Editing a nanobody against a VRR-NUC domain-containing protein

The target is a VRR-NUC domain-containing protein from Pseudomonadota, and the nanobody covers a patch of it built from two helices, two strands and the loops beside them. The patch mixes an exposed tryptophan, some greasy side chains and a stretch rich in acidic residues. Residues are numbered sequentially along each chain as shown, so the nanobody numbers follow no antibody scheme.

Target sequence: MMTVEKDIEKYLIKRAKEIGALVRKCQWVGHNHCPDRILMLPHMTLWVEVKAPKQKPRAGQQREHERMRQHGQWVTVVASRADVDCLIAKLNDSES

Starting nanobody sequence: EVQLVESGGGLVQAGGSLRLSCVASGITLSGSNTAWYRQPPGNERDWVATIYGKLTQYADSVKGRFTVSRDNAKNTLYLQMNSLEPEDTATYYCWDKNYNIWGQGTLVTVSS

Here is the predicted structure of the unmutated complex.
Amino acid sequence: MMTVEKDIEKYLIKRAKEIGALVRKCQWVGHNHCPDRILMLPHMTLWVEVKAPKQKPRAGQQREHERMRQHGQWVTVVASRADVDCLIAKLNDSES
Amino acid sequence: EVQLVESGGGLVQAGGSLRLSCVASGITLSGSNTAWYRQPPGNERDWVATIYGKLTQYADSVKGRFTVSRDNAKNTLYLQMNSLEPEDTATYYCWDKNYNIWGQGTLVTVSS
């Protein structure tokens, strides 16, 4: 039986692959709070933390995410299939 | 050949607003990972905001006050700065991460 968080993560992987991303699971060696997945696109790399609905990153995760952003990384959080759809639409929409 | 040219800087009073522009030539900004940085006088260059596609993210110090956007038809990146504070005084640079190209910068001075 798949947990809600695992369902969201599987959906993220599916949708990211559909727009051509290479998706990998990530962990820091010797440090805490690595985001769950990295999405590699030809022109950008995005780190994604997956949470169950209504959950937010803990304080330690928030600090690590901000540190990563300050070092030029894209870091975002998804907590639903709808969040994943929104993210993919924003990544895939290069026409305006 | 490849250039980013910022404009729109100037002197503004605290609480005011200013819009910066960054016009690109020789590269196409749509589909590129581009950002605004700023360098306060005598300090290091700090990240402000980044845009890729319609995805944006902001430094905590400017979140809610600054908005980055892109007009693909004009190949131009914008930074809308509202509720300006003296601490926002800096030279603002646009940067294209994919080509590692910086603009010349535009000076913003916020007086109290």

Everything reported below about structure and binding was computed, not measured.

At the centre of the target's patch sat Trp74, with His43 and Met44 on one side and Leu87, Lys90 and Leu91, from a helix, on another. Past that helix came Asp93 and Glu95, both acidic. Arg69 and Gln70 lay on a second helix, near Glu66. In the starting model, the binder met Trp74 with Asn33 from its first loop and with Thr50, Tyr52, Leu55 and Gln57 from its second. Binder Lys54 paired with target Asp93, and binder Trp47 rested on Arg69 and Gln70.

1. The first mutant carried threonine in place of Gly31, asparagine in place of Lys54 and phenylalanine in place of Gln57. Once these edits were in the sequence, predicted affinity was far lower, and the start remained the running best. Gln57 had reached Arg69 and the backbone of Gln73 and Val75 on the target through hydrogen bonds, while Lys54 had formed a salt bridge with Asp93. The model could not place the mutant reliably, so its new contacts cannot be read. Phenylalanine cannot make side-chain hydrogen bonds, which may have contributed, but the edits were not separated.

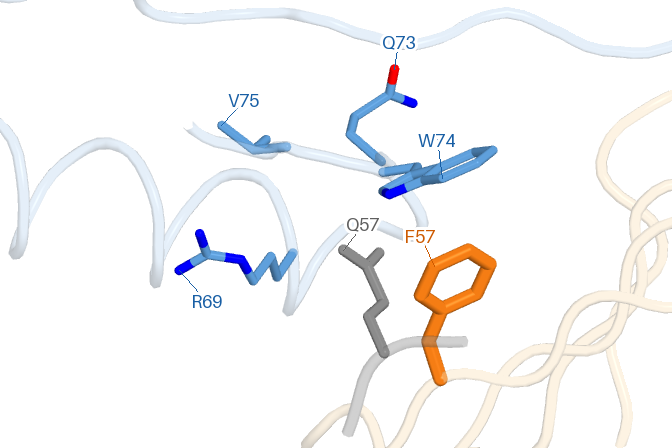
Phenylalanine (orange) in place of binder Gln57 (gray), with target residues Arg69, Gln73, Trp74 and Val75 in blue. In every panel, a dashed line is a polar contact in that particular model; a bond that most other predictions lack is treated as absent in the text.

2. The next mutant had isoleucine in place of Asn33, arginine in place of Tyr52 and serine in place of Gly53. Binding-wise, it was predicted to be severely impaired, and the running best stood. In that design, Asn33 hydrogen-bonded to target Trp74, and Tyr52 lay against His43, Met44, Trp74 and Leu91. No trustworthy placement emerged for the mutant. Losing a polar group at 33 and an aromatic ring at 52 probably hurt, though the shares of the three edits are unknown.

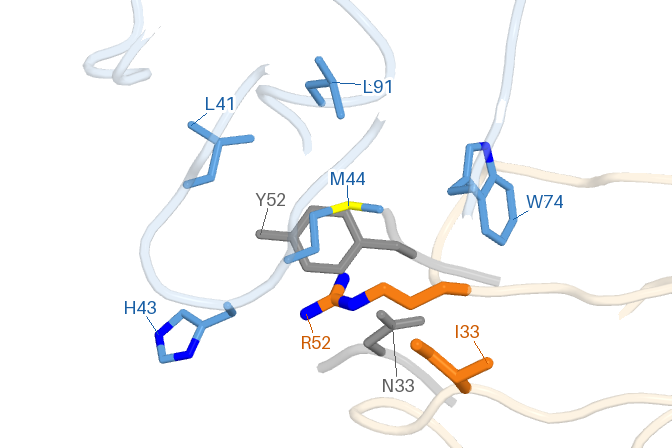
Arginine in place of binder Tyr52 and isoleucine in place of Asn33, near target residues Leu41, His43, Met44, Trp74 and Leu91.

3. This mutant held a single edit, glutamate in place of Asn33. The predicted outcome for engagement of the target was a large improvement, and Glu33 was carried forward in the new running best. Asn33 had made a hydrogen bond to target Trp74; Glu33 kept that bond and also packed against the ring. Some contacts elsewhere were given up, including those of Tyr52 with His43 and Leu91. The likely reason for the gain is that the longer side chain covered more of the tryptophan while staying polar.

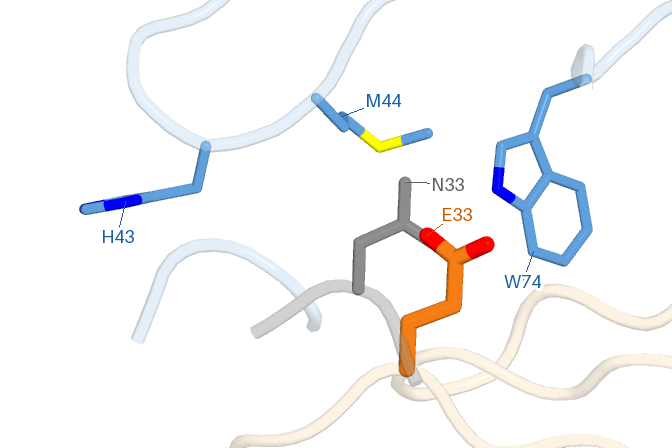
Glutamate in place of binder Asn33, beside target residues His43, Met44 and Trp74.

4. Here isoleucine stood in place of Glu33, again alone. The mutant's predicted binding fell far short of the running best, which kept its glutamate. The hydrogen bond and the packing on target Trp74 both disappeared, and Ile33 rested on Met44 instead. Binder Gln57 gained a hydrogen bond to Arg69, but that did not make up the difference. Because only one residue changed, the result can be assigned to it: a greasy side chain at 33 was a poor substitute, probably because it could not hydrogen-bond to Trp74.

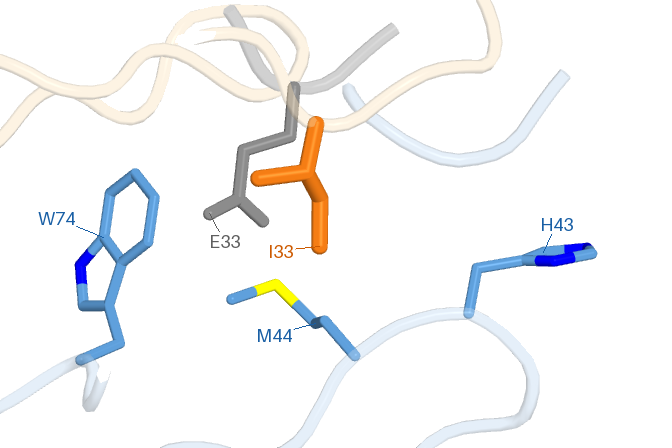
Isoleucine in place of binder Glu33, beside target residues His43, Met44 and Trp74.

5. Three edits came together: isoleucine in place of Leu29, arginine in place of Gly53 and leucine in place of Lys54. Their binding outlook was likely neutral, about level with the running best, which was left as it was. Lys54 had packed on target Lys90 and Asp93 and formed a salt bridge with Asp93. Leu54 lost the charge pairing but kept the packing. Arg53 only skimmed the helix end and the acidic stretch, and residue 29 touched nothing steadily. The retained packing may have offset the lost salt bridge.

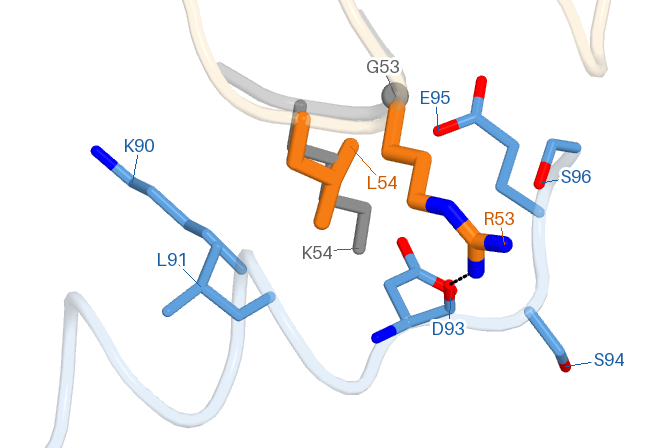
Leucine in place of binder Lys54 and arginine in place of Gly53, near target residues Lys90, Leu91, Asp93, Ser94, Glu95 and Ser96.

6. The next set was tyrosine in place of Glu33, glutamine in place of Leu55 and leucine in place of Gln57. With these edits acquired, the complex was predicted to be far less stable, and none was kept. Leu55 had nestled against Met44, Trp74 and Lys90 of the target, and Gln57 had bonded to the backbone of Gln73 and Val75. No dependable pose was found. The edits put a polar group where a greasy one had been and a greasy one where a polar one had been, a plausible but unseparated cause.

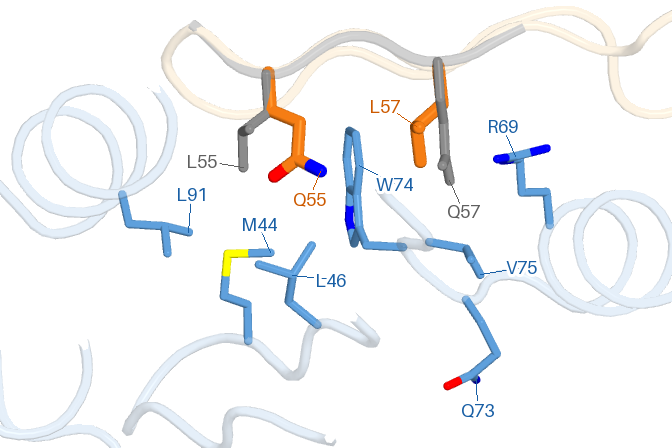
Glutamine in place of binder Leu55 and leucine in place of Gln57, laid onto the earlier design's pose, with target residues Met44, Leu46, Arg69, Gln73, Trp74, Val75 and Leu91.

7. This mutant combined leucine in place of Gly53, valine in place of Leu55 and methionine in place of Thr56. Once they were in the sequence, predicted affinity was far lower, so the running best did not change. Yet Val55 still packed on target Met44, Trp74 and Lys90, as Leu55 had. Leu53 and Met56 made only fleeting contacts, and Tyr52 regained His43. The contacts do not explain so large a loss.

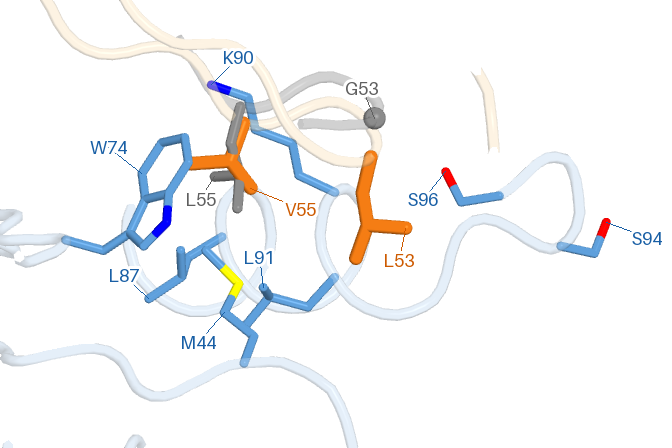
Valine in place of binder Leu55 and leucine in place of Gly53, near target residues Met44, Trp74, Leu87, Lys90, Leu91, Ser94 and Ser96.

8. Glycine in place of Glu33, histidine in place of Tyr52 and tryptophan in place of Thr56 were tried together. Binding-wise, the mutant was predicted to be badly impaired, and the running best was retained. Glu33 and Tyr52 had both met target Trp74, with Tyr52 also on Met44; Thr56 had only grazed the tryptophan. The mutant could not be positioned with confidence. Glycine has no side chain to replace glutamate's bond and packing, which probably mattered, but the other edits may have too.

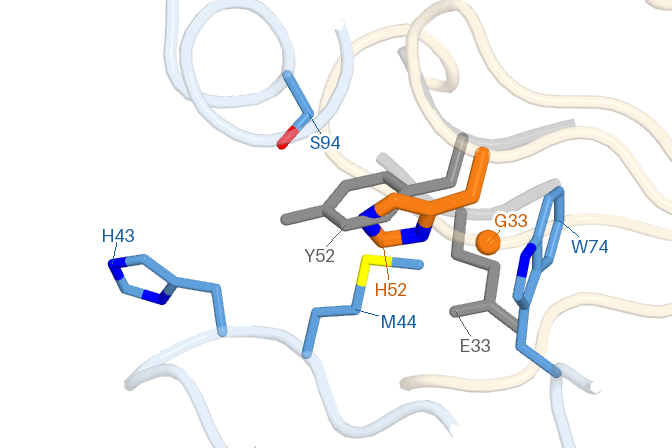
Histidine in place of binder Tyr52 and glycine in place of Glu33, near target residues His43, Met44, Trp74 and Ser94.

9. The edits were proline in place of Gly53, glycine in place of Lys54 and proline in place of Leu55. The predicted outcome for engagement of the target was a heavy loss, and the running best carried on. Lys54 had packed on Lys90 and Asp93 of the target, and Leu55 on Met44, Trp74 and Lys90. The modelling gave no reliable arrangement. Two prolines probably restricted the loop's backbone, while glycine removed a contacting side chain; which weighed more is unknown.

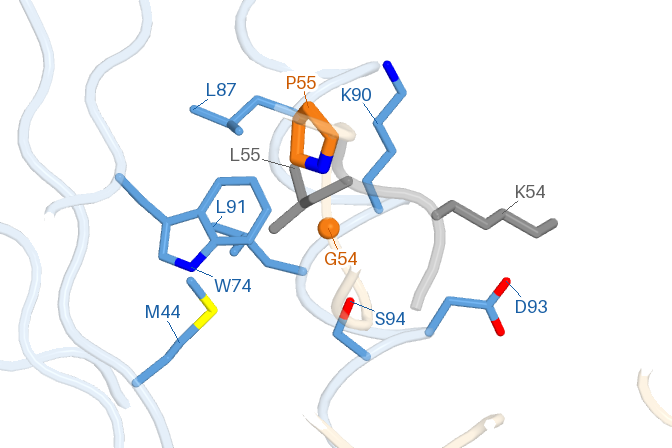
Proline in place of binder Leu55 and glycine in place of Lys54, laid onto the earlier design's pose, with target residues Met44, Trp74, Leu87, Lys90, Leu91, Asp93 and Ser94.

10. Next came proline in place of Leu55, aspartate in place of Gln57 and phenylalanine in place of Tyr58. The mutant's predicted binding was far below that of the running best, which stayed in place. Leu55 had supplied greasy packing and Gln57 had bonded to the target's backbone at Gln73 and Val75, whereas Tyr58 had only brushed Glu66 and Arg69. Again the mutant's position was too uncertain to interpret. Aspartate is shorter than glutamine and may not have reached the same partners, but the edits were not tested apart.

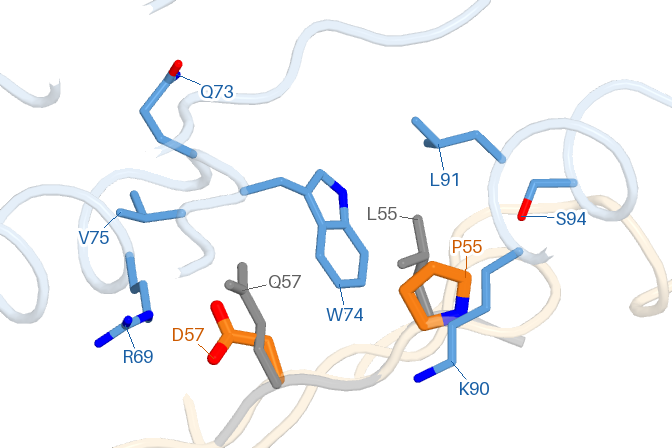
Proline in place of binder Leu55 and aspartate in place of Gln57, laid onto the earlier design's pose, with target residues Arg69, Gln73, Trp74, Val75, Lys90, Leu91 and Ser94.

11. This mutant had arginine in place of Gly53, leucine in place of Lys54 and glutamine in place of Asn98. Its binding outlook was likely neutral, and the running best was unchanged. Arg53 gained a hydrogen bond to the backbone of target Leu91. Leu54 still packed on Lys90 but lost both its packing on Asp93 and the salt bridge there. Residue 98, in the third loop, had no steady contact before or after. The new bond may have balanced the lost charge pairing.

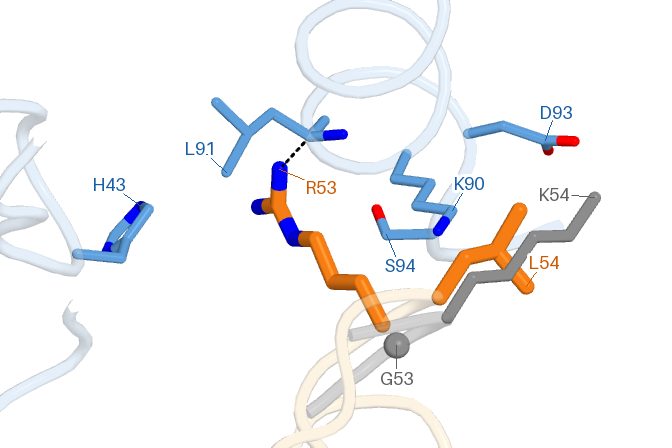
Arginine in place of binder Gly53 and leucine in place of Lys54, near target residues His43, Lys90, Leu91, Asp93 and Ser94.

12. Valine in place of Thr50, tyrosine in place of Lys54 and tyrosine in place of Ala59 made up the next mutant. With them in the binder, the complex was expected to be much less stable, and the running best remained. Individually the contacts looked sound: Val50 still packed on target Trp74, Tyr54 held Lys90 and Asp93, and Tyr59 packed on Gln70. Leu55 did lose Met44, and the backbone of Asp60 lost its hydrogen bond to Glu66. These small losses do not clearly account for the size of the drop.

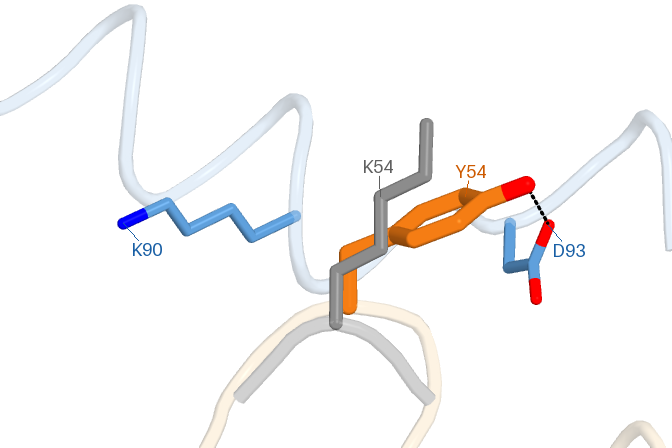
Tyrosine in place of binder Lys54, beside target residues Lys90 and Asp93.

13. Isoleucine in place of Leu29, arginine in place of Ser32 and leucine in place of Lys54 were combined. Once they were in the sequence, predicted affinity was essentially unchanged, and the running best was not replaced. Leu54 kept its packing on target Lys90 and Asp93, lost the salt bridge, and gained a hydrogen bond from its backbone to Ser94. Residues 29 and 32 had no steady target contact in either design. As before, the preserved packing may have compensated for the missing charge.

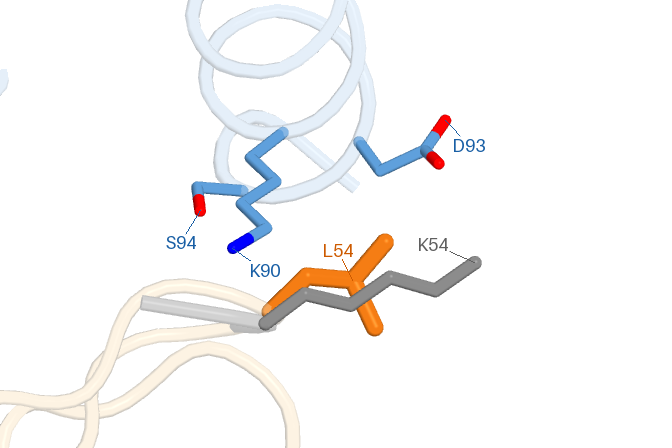
Leucine in place of binder Lys54, near target residues Lys90, Asp93 and Ser94.

14. The edits here were arginine in place of Ser30, leucine in place of Lys54 and glutamine in place of Asn98. Binding-wise, the mutant was predicted to be improved, and all three edits joined Glu33 in the new running best. Leu54 packed on target Lys90 and Asp93 without the salt bridge, Arg30 came only lightly near Ser96, and Gln98 touched nothing steadily. Arginine's positive charge may have suited the acidic stretch around Asp93 and Glu95, but these contacts are too faint to prove it, and no edit was isolated.

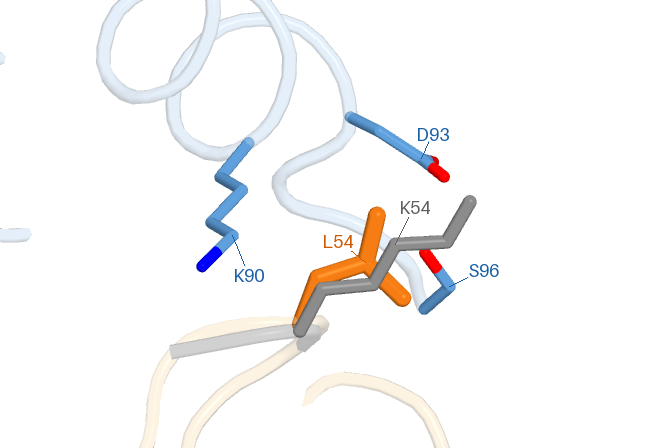
Leucine in place of binder Lys54, near target residues Lys90, Asp93 and Ser96.

15. Serine in place of Gly31, methionine in place of Leu54 and valine in place of Thr56 followed. The predicted outcome for engagement of the target was no real change, so the running best kept its leucine at 54. Met54 packed on Lys90 and Asp93 of the target just as Leu54 had, and its backbone added a hydrogen bond to Ser94. Val56 grazed Trp74 much as Thr56 had, while Ser31 lost a faint touch on Ser96. Leucine and methionine are both greasy and similar in bulk, which fits the even result.

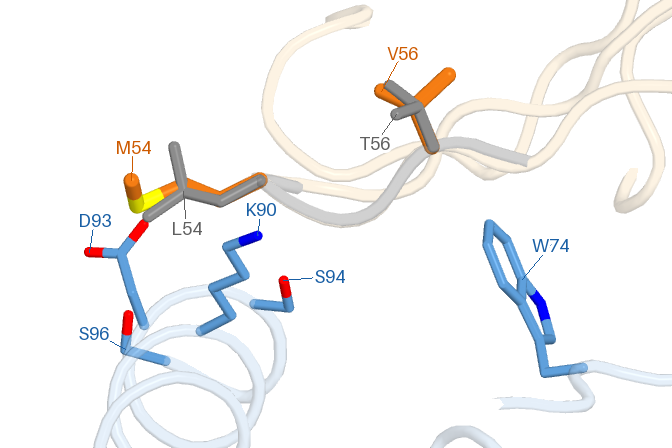
Methionine in place of binder Leu54 and valine in place of Thr56, near target residues Trp74, Lys90, Asp93, Ser94 and Ser96.

16. This mutant carried methionine in place of Thr34, lysine in place of Tyr52 and arginine in place of Gly53. Its predicted binding was plainly weaker than that of the running best, and none of the edits was adopted. Lys52 still packed on target Met44 and Trp74 and gained a hydrogen bond to the backbone of His43. Arg53 bonded to the backbone of Asp93, and binder Arg70 formed a salt bridge with Glu95. The added contacts do not explain the loss; the missing aromatic ring at 52 is one possible cause.

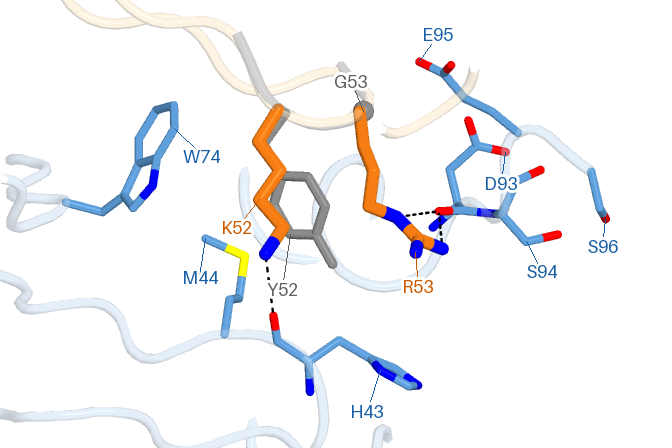
Lysine in place of binder Tyr52 and arginine in place of Gly53, near target residues His43, Met44, Trp74, Asp93, Ser94, Glu95 and Ser96.

17. Arginine in place of Ser32, methionine in place of Thr34 and arginine in place of Gly53 were introduced together, with Tyr52 intact. Their binding outlook was likely positive, and all three entered the running best. Gly53 had barely met the target; Arg53 hydrogen-bonded to the backbone of Leu91 and Asn92 and packed on Asp93. Tyr52 regained Leu91, and Leu55 exchanged Met44 for Leu87. Residues 32 and 34 had no steady contact. Arg53's length and charge probably helped near Asp93, although the edits were not separated.

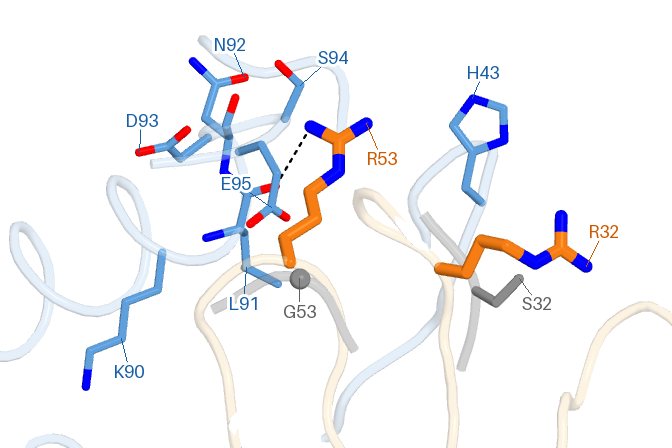
Arginine in place of binder Gly53 and arginine in place of Ser32, near target residues His43, Lys90, Leu91, Asn92, Asp93, Ser94 and Glu95.

18. The last mutant had glutamine in place of Gly31, histidine in place of Thr50 and proline in place of Gln57. With these edits, the complex was predicted to be far less stable, and the running best was kept. Thr50 had packed on target Trp74, and Gln57 on Arg69 and Trp74 while bonding to the backbone of Gln73 and Val75. No convincing pose was recovered. Proline's side chain cannot form those hydrogen bonds, a probable but unisolated contribution.

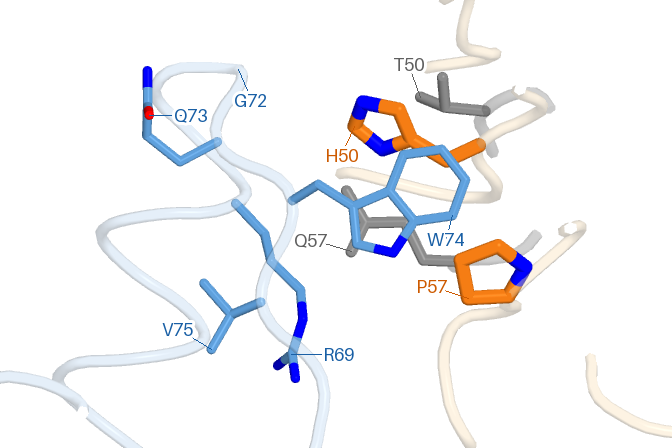
Proline in place of binder Gln57 and histidine in place of Thr50, near target residues Arg69, Gly72, Gln73, Trp74 and Val75.

The overall best was therefore the seventeenth mutant, predicted to bind far better than the start. It carried Arg30, Arg32, Glu33, Met34, Arg53, Leu54 and Gln98.

Final nanobody sequence: EVQLVESGGGLVQAGGSLRLSCVASGITLRGREMAWYRQPPGNERDWVATIYRLLTQYADSVKGRFTVSRDNAKNTLYLQMNSLEPEDTATYYCWDKQYNIWGQGTLVTVSS

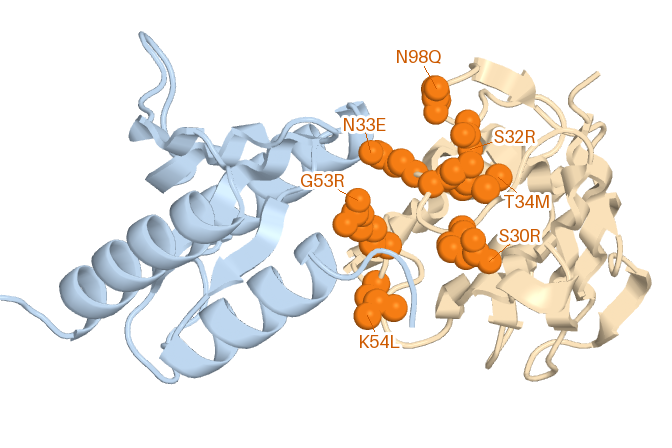
The whole final complex, with the target in pale blue, the binder in pale orange, and the side chains that differ from the start as orange spheres.

What this target wants from a binder, as far as the predictions go, is a close fit around Trp74 with support along the neighbouring helix and its acidic end. The clearest lesson concerns position 33. The predictions favored glutamate, which both hydrogen-bonded to and packed on Trp74; isoleucine was much worse when tested alone, and tyrosine and glycine appeared only in mutants that did badly.

Around it, the predictions favored keeping Tyr52, Leu55 and Gln57. Position 52 suited an aromatic side chain against Trp74, and every mutant that replaced the tyrosine lost ground. Position 55 suited leucine's greasy bulk, and position 57 a polar side chain long enough to reach the target's backbone. Thr50 also belonged to the better designs. Replacements at all these positions came in groups, so the blame stays shared.

Position 54 was more forgiving. Leucine held its packing on Lys90 and Asp93 without the original salt bridge, and methionine performed similarly, while asparagine, glycine and tyrosine occurred only in poor combinations. Arginine at 53 could reach the backbone of the helix end and lie near Asp93, but its results depended on its companions. Arginine at 30 is a reasonable choice near Glu95, though its own benefit was never isolated.

What to avoid, on this evidence, is a greasy residue at 33, loss of the ring at 52, and proline at 53, 55 or 57, with the caution that the prolines were never tried alone. A contact map that looks intact is not enough either: some mutants kept most of their contacts and were still predicted to bind far less well.